User: The target is the 4-oxalocrotonate tautomerase domain-containing protein from Photobacterium.

Target sequence: MPLISIKALPFDPQIEIDSVLKSLSEKIAIQCQIDREHIMITWEWLSYEHYVHHGAVVDKQQQGSHPVLIELIAPNYYSHENIKFLMELIATDISLNLPINRNNIFISYTPAYSEGIYDQGHVVNWEDN

Starting minibinder: SKEDEYIKNVVEGLGEQVAEVNKNGKISPKEQKELFVKLLKKYFKLLAVQPSKDSGITTFVFLSKKGKKVHVLIKEDEKENEIKYDYIIQNP

Predicted structure:
């Protein structure tokens, strides 16, 4: 049940983000053997001048800054190696599809715990009680 | 790891060879992709080919001799007459 939340500074050229997200979702489903209906990806544009790094306002995709910020939420039953591969896949696919250097991408993994997710009309439990 | 460094050197070295062939004789991005895969198959066993209808990136999944999966992602760039690629080394 990964939720992938992406925030990025604008870039040129204009690219249809929906196609990029559909492709990323498909790759995750196939390469990580995750049910496609459980993959959620959101994209949000950061406004110019609404990003600070190293004490300075950053408005460009440049070396030494991370103007692509990604939060990955996935259940804690995913192995460490599976999470590492998933992060590599997200970064690699985004950098190939978009004019974004891999070095501009920052991903943080936040584990979700049993009974810490509401989905499909219920609180999800993956631990025996 | 030493295996990761070996894989890196092979993939990046072969990518440079494809770029050099293109520089000298200019071959299509499709031909560049085919050449890159042909060269990679000399070092790794090809396990799967996973095209994407939405992105134009084809993923080639290889197996190294020491059992690591190597995912090579290749996109044809017709405007620049080149391929763009990257790779991921996955532990078993």
């Amino acid at each position: 049940m990964p939720l992938i939340s992406i925030k990025a500074l604008p870039f040129d050229p204009q690219i249809e983000i929906d196609s990029v997200l559909k492709s990323l979702s498909e790759k995750i489903a196939i390469q990580c053997q995750i049910d496609r209906e459980h993959i959620m990806i959101t994209w949000e544009w950061l406004s110019y001048e609404h990003y600070v790094h190293h004490g300075a306002v950053v408005d460009k995709q440049q070396q030494g800054s991370h103007p692509v910020l990604i939060e990955l939420i996935a259940p804690n039953y995913y192995s460490h190696e599976n999470i590492k591969f998933l992060m590599e896949l997200i970064a690699t696919d985004i950098s190939l599809n978009l004019p974004i250097n891999r070095n501009n991408i920052f991903i943080s993994y936040t584990p979700a715990y049993s009974e810490g997710i509401y989905d499909q009309g219920h609180v999800v439990n993956w631990e025996d009680n | 790891s030493k295996e990761d460094e070996y894989i890196k050197n092979v993939v990046e070295g072969l990518g440079e060879q494809v770029a050099e062939v293109n520089k000298n004789g200019k071959i299509s991005p499709k031909e560049q992709k085919e050449l890159f895969v042909k060269l990679l198959k000399k070092y790794f066993k090809l396990l799967a080919v996973q095209p994407s209808k939405d992105s134009g990136i084809t993923t080639f999944v290889f197996l190294s001799k020491k059992g690591k999966k190597v995912h090579v992602l290749i996109k044809e760039d017709e405007k620049e007459n080149e391929i763009k690629y990257d790779y991921i080394i996955q532990n078993p």

Every structure and binding outcome discussed here is computed, not measured.

How does a variant with the binder edits A48→S, L73→F and E78→D compare with the start?

Model: It scores about level with the start, which remains the reference. Binder positions 48 and 78 have no stable contact with the target before or after. On strand 3, L73 rests against target T92 and L96, and the larger phenylalanine also reaches target L89. Elsewhere, binder S52 loses its hydrogen bond to target S23, and binder D54 comes near the similarly charged target E26, which may offset the added packing.

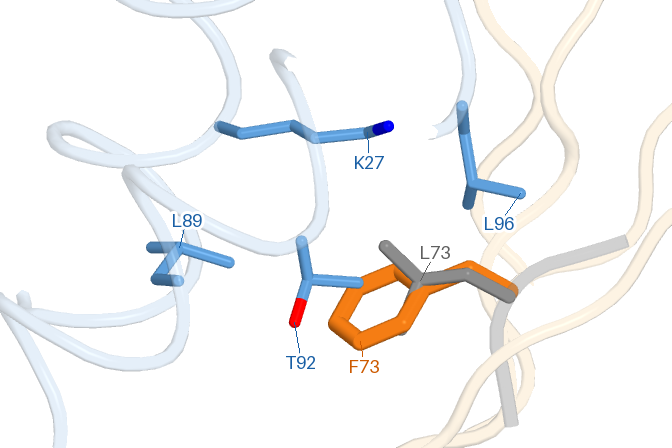
L73→F beside target K27, L89, T92 and L96, with the old side chain gray, the new one orange and target residues blue. Only one of the repeated predictions is pictured each time, with dashes for its possible hydrogen bonds; a bond that most other predictions lack is treated as absent in the text.

User: What about D54→K with S55→D?

Model: The modelled interface is about as good as before, so neither loop edit is kept. Binder S55 hydrogen-bonds to target S23 and K27. Aspartate there bonds to target S23 and N97 and forms a salt bridge with K27, but sits near the target's acidic D93. Binder K54 only grazes target K22 and S23, where D54 lay against S23, and binder Q50 stops packing against target I30. Gains and losses plausibly cancel.

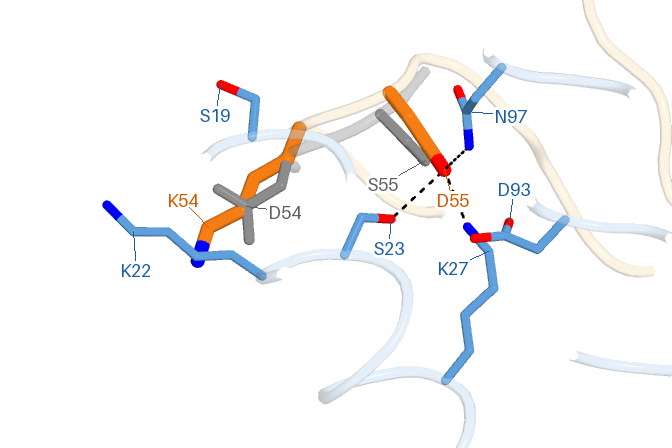
S55→D and D54→K with target K22, S23, K27, D93 and N97.

User: And D86→E together with I88→T?

Model: This variant scores far below the reference. On strand 4, D86 forms a salt bridge with target R102, while I88 nestles among target F85, E88, L89 and T92. The variant cannot be placed reliably, so its contacts are unknown. A longer acid may misalign the bridge, or threonine may be too polar for that patch.

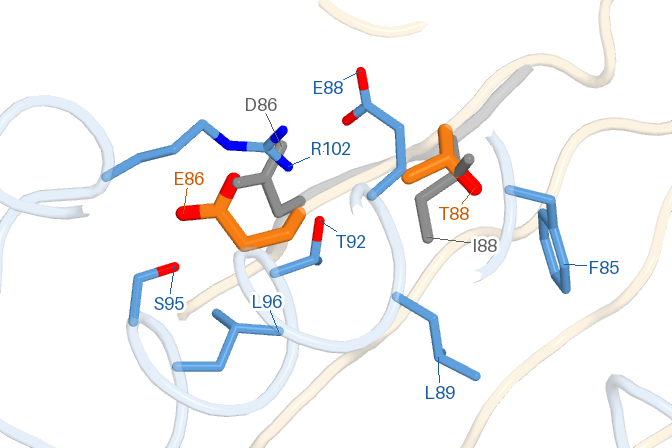
I88→T and D86→E laid onto the earlier design's pose, near target F85, L89, T92 and R102.

User: What do F60→Y and N81→D do?

Model: They are expected to leave affinity about unchanged, and the reference stays. Binder positions 60, on strand 2, and 81, on strand 4, make no lasting contact with the target in either form, which probably explains why the added hydroxyl and charge matter little.

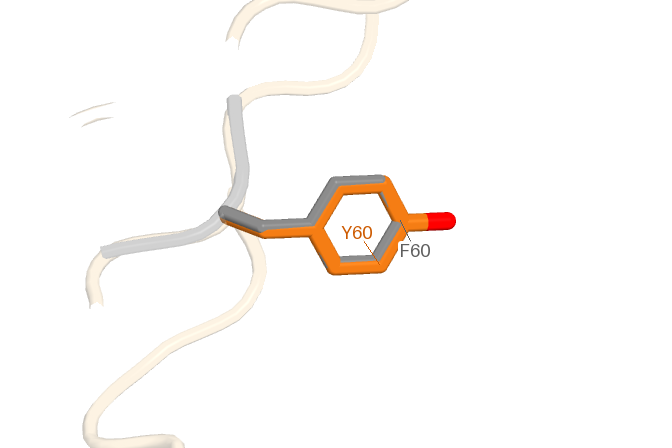
F60→Y, with no target residue near enough to be drawn.

User: How does I57→Q with L73→R fare?

Model: The modelled interface deteriorates sharply, with no dependable binding position. In the reference, loop residue I57 lies against target K27 and L96, and binder L73 against target T92 and L96. The edits make both hydrophobic partners of L96 polar, and the arginine may also be repelled by target K27. Either edit could be responsible.

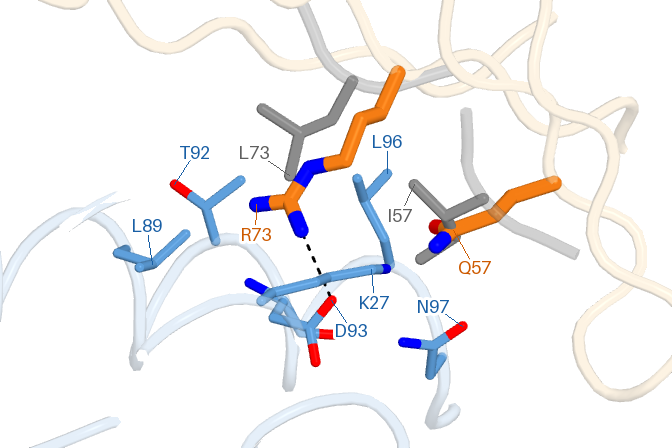
L73→R and I57→Q with target K27, L89, T92 and L96.

User: What happens with Q50→D, H71→R and K75→Q?

Model: Together they are expected to reduce affinity greatly. Binder Q50, on strand 1, and H71, on strand 3, both hydrogen-bond to target Q31, and they touch target I30 and F85 respectively. Binder K75 only skims target L96 and N97. No trustworthy complex emerges, so disruption around Q31 by the new charges is only an inference.

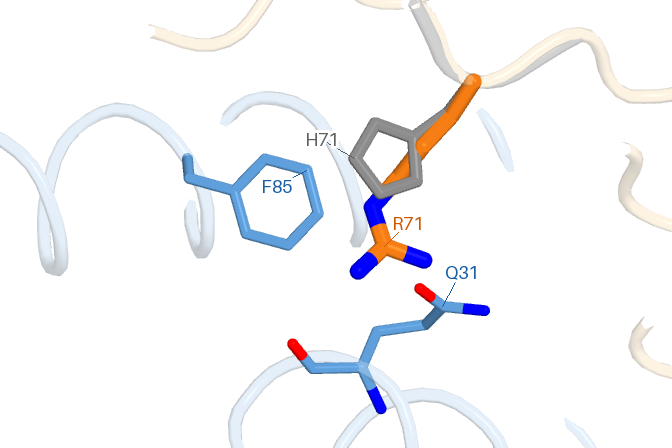
H71→R laid onto the earlier design's pose, beside target Q31 and F85.

User: What about D54→F with I88→V?

Model: The modelled interface improves, and this variant becomes the reference. Binder D54 touched only target S23, whereas F54 spreads across K22, S23 and E26, probably covering their carbon atoms while removing an acid from beside E26. Binder V88 keeps target F85, E88 and T92 but gives up L89.

Nearby, binder S52 switches its hydrogen bond from target S23 to E26, the backbone of binder K53 also bonds to E26, and binder T59 bonds to target K27. This comparison alone cannot divide the credit between the edits.

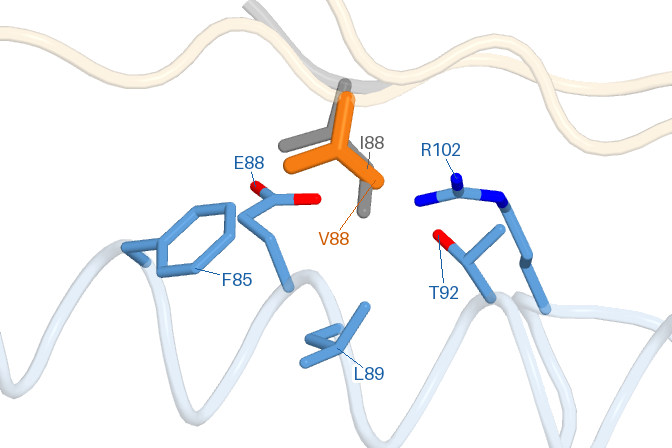
I88→V among target F85, E88, L89, T92 and R102.

User: How do K53→M, I57→V and Q90→V compare?

Model: The variant scores far below the new reference and has no reliable placement. Binder K53 bonds to target E26 through its backbone, which methionine could in principle also do. Binder I57 leans on target L96 and binder Q90 on target F85, so shorter valines might weaken both contacts, though no edit is isolated.

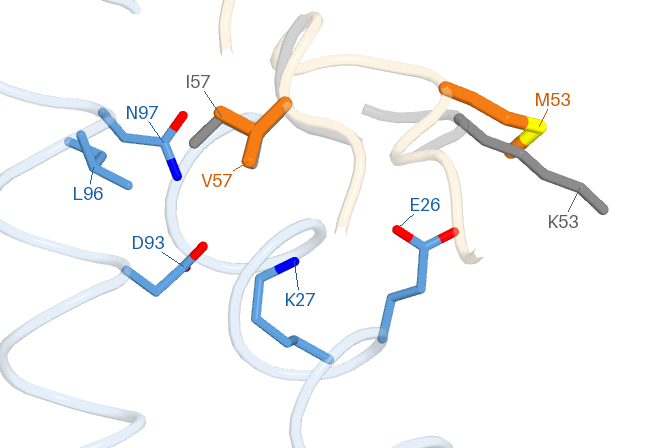
K53→M and I57→V laid onto the earlier design's pose, near target E26, K27 and L96.

User: And I57→V paired with L73→F?

Model: This pair is expected to reduce affinity substantially, so it is dropped. The contacts do not explain why: binder V57 still meets target L96, and binder F73 keeps target K27, T92 and L96 while adding L89. L73→F was tolerated in the first variant, which casts suspicion on I57→V, but the surrounding sequence differed and the combination could be at fault.

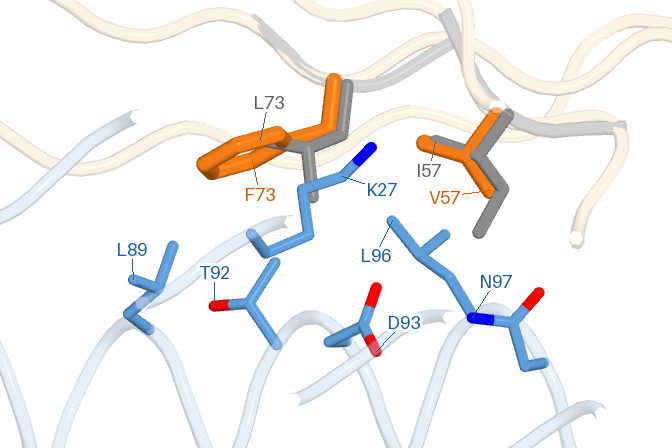
L73→F and I57→V with target K27, L89, T92 and L96.

User: What comes of H71→L and D86→Q?

Model: The modelled interface deteriorates severely, leaving the binder's position uncertain. Leucine cannot reproduce the hydrogen bond from binder H71 to target Q31, and neutral glutamine cannot replace the salt bridge from binder D86 to target R102. Losing either polar link might account for the result.

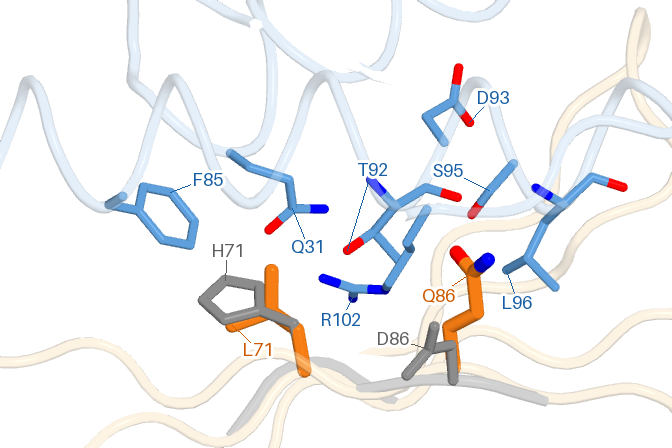
D86→Q and H71→L laid onto the earlier design's pose, near target Q31, F85, T92 and R102.

User: What about Q90→Y and N91→K, near the binder's C-terminus?

Model: That variant scores far below the reference, and its own contacts cannot be read reliably. Binder Q90 rests on target F85, and binder N91 hydrogen-bonds to target E81. A ring beside F85 and a positive charge beside E81 sound complementary, but the larger side chains may not fit this edge of the site.

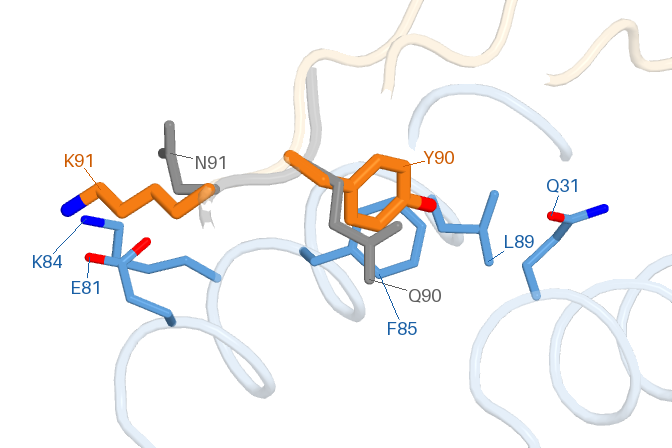
Q90→Y and N91→K laid onto the earlier design's pose, near target E81, K84 and F85.

User: What does Q50→N do alone?

Model: It is expected to enhance affinity, and it joins the reference. Asparagine keeps the amide on a side chain one carbon shorter, still touching target I30 and hydrogen-bonding to target Q31. Binder T59 trades its bond to target K27 for packing against Q31. The shorter, less flexible side chain may let the sheet settle more snugly against this helix.

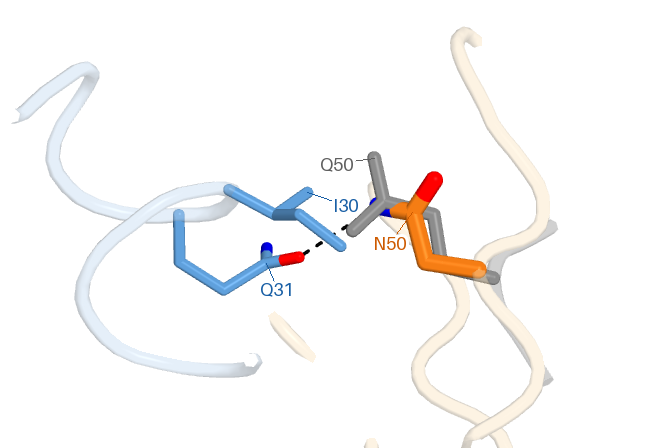
Q50→N beside target I30 and Q31.

User: How about K53→E, Y85→W and Y87→H?

Model: This variant scores above the reference and replaces it, carrying all three edits forward. The contacts offer little explanation. Binder E53 keeps the backbone bond to target E26, despite bringing a like charge close to it. On strand 4, W85 only brushes target L96, as the tyrosine did, and H87 gains marginal contact with target T92 and R102. No single edit can be credited.

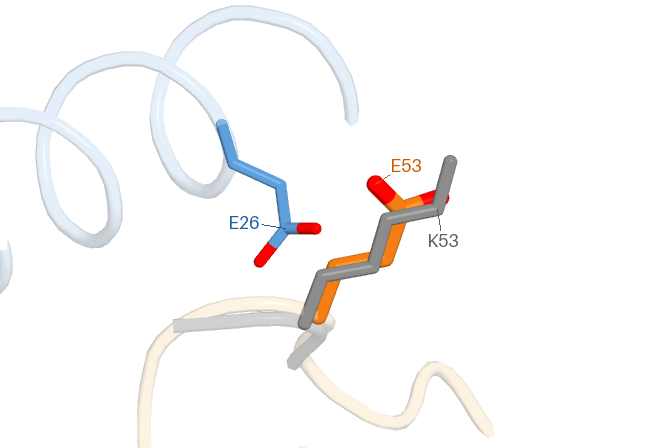
K53→E beside target E26.

User: What follows from F54→M, Q90→W and P92→H?

Model: The modelled interface deteriorates greatly, and no convincing bound arrangement appears. Methionine removes the ring that covers target K22, S23 and E26, tryptophan adds bulk beside target F85, and histidine replaces a terminal proline that hardly reaches target E81. Every variant that alters binder Q90 has fared badly, though always alongside other edits.

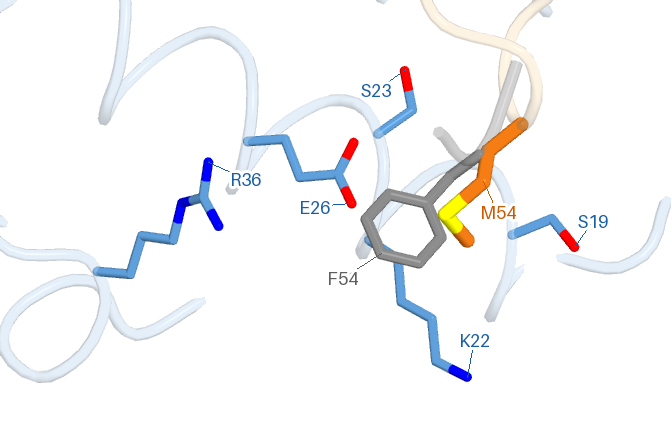
F54→M with target S19, K22, S23, E26 and R36.

User: And E53→N with I89→Y?

Model: These are expected to reduce affinity considerably. The variant has no dependable placement, and the reference's contacts give no clear reason: binder E53 bonds to target E26 through its backbone, and I89, on strand 4, scarcely meets target F85. An effect on the binder's own shape is possible.

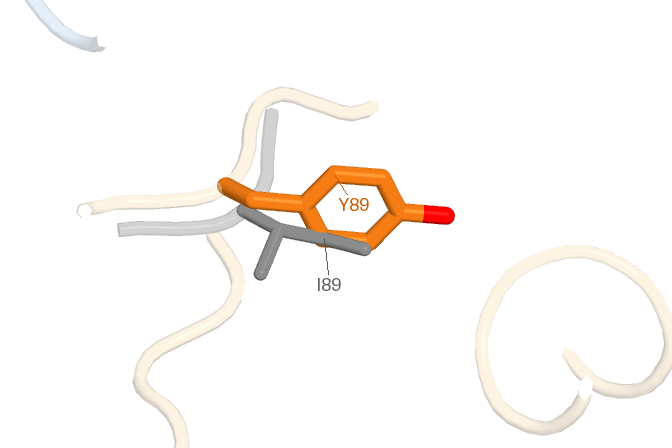
I89→Y laid onto the earlier design's pose, with no target residue near enough to be drawn.

User: What does S52→R do by itself?

Model: It scores far below the reference. The binder's small loop serine hydrogen-bonds to target E26. Arginine could in principle pair with that acid, yet the predictions give no reliable complex. It is probably too long for the space, or it disturbs the loop that presents binder E53 and F54.

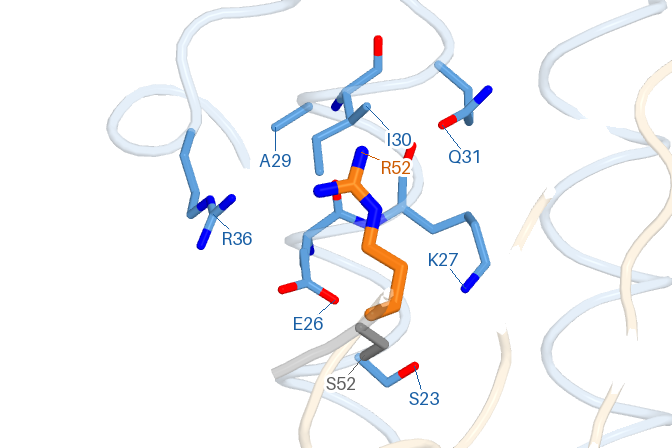
S52→R laid onto the earlier design's pose, near target S23, E26, K27 and I30.

User: How does V88→L fare?

Model: The modelled interface deteriorates, so valine stays. Leucine retains target F85, E88 and T92 and also reaches L89, as the starting isoleucine did, so wider contact is not enough here. Valine's compact, beta-branched shape may suit both the strand and the available space better.

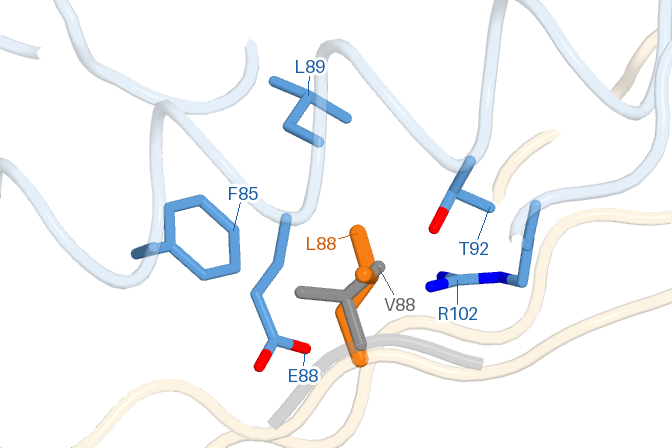
V88→L among target F85, E88, L89, T92 and R102.

User: And F54→D, restoring the starting residue?

Model: It is expected to reduce affinity, and F54 is retained. Aspartate touches target K22 and S23 and forms a salt bridge with K22, but it stops packing against target E26 and puts a negative charge near it. The backbone bond from binder E53 to E26 disappears, as does the bond from binder N50 to target Q31. This isolates a benefit of phenylalanine, which seems to seat the loop better than the salt bridge does.

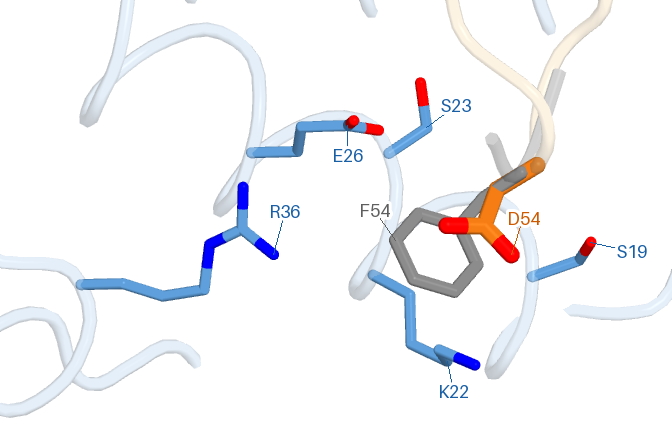
F54→D with target S19, K22, S23, E26 and R36.

User: Which design is best overall, and what does this target want from a binder?

Model: The best carries Q50→N, K53→E, D54→F, Y85→W, Y87→H and I88→V. It scores far above the start, and its interface is predicted with confidence.

Final sequence: SKEDEYIKNVVEGLGEQVAEVNKNGKISPKEQKELFVKLLKKYFKLLAVNPSEFSGITTFVFLSKKGKKVHVLIKEDEKENEIKWDHVIQNP

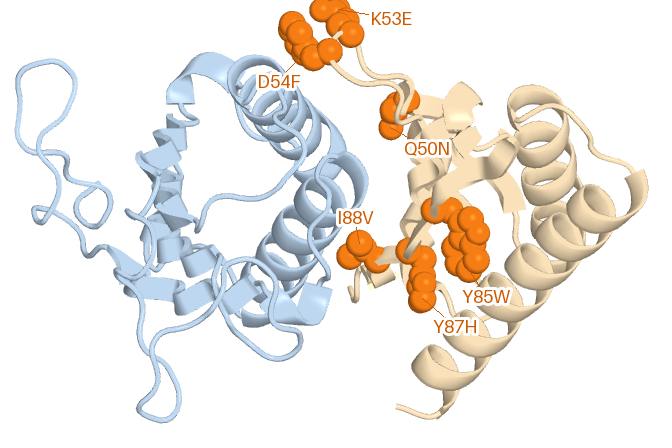
The whole final complex, with the target pale blue, the binder pale orange and side chains that differ from the start as orange spheres.

The predictions favor a sheet and loop fitted closely against the target's helices. In the loop, they prefer phenylalanine to aspartate at binder position 54, over target K22, S23 and E26, while the binder's small S52 and the backbone at 53 hydrogen-bond to E26. At target Q31, they favor the short amide of binder N50, accompanied by binder T59 and H71.

The hydrophobic contacts appear best served by aliphatic side chains: binder I57 and L73 against target L96, and a compact V88 against target F85, E88 and T92. Around these, the favored design keeps binder D86 paired with target R102, Q90 against target F85 and N91 bonded to target E81.

Single edits argue against arginine at binder position 52, aspartate at 54 and leucine at 88. Combined edits suggest, less directly, avoiding polar residues at 57, 73 and 88, shortening I57, or replacing H71, D86, Q90 and N91. An extra contact or an opposite charge is not sufficient in these predictions, which seem to favor side chains that fit without disturbing neighboring hydrogen bonds.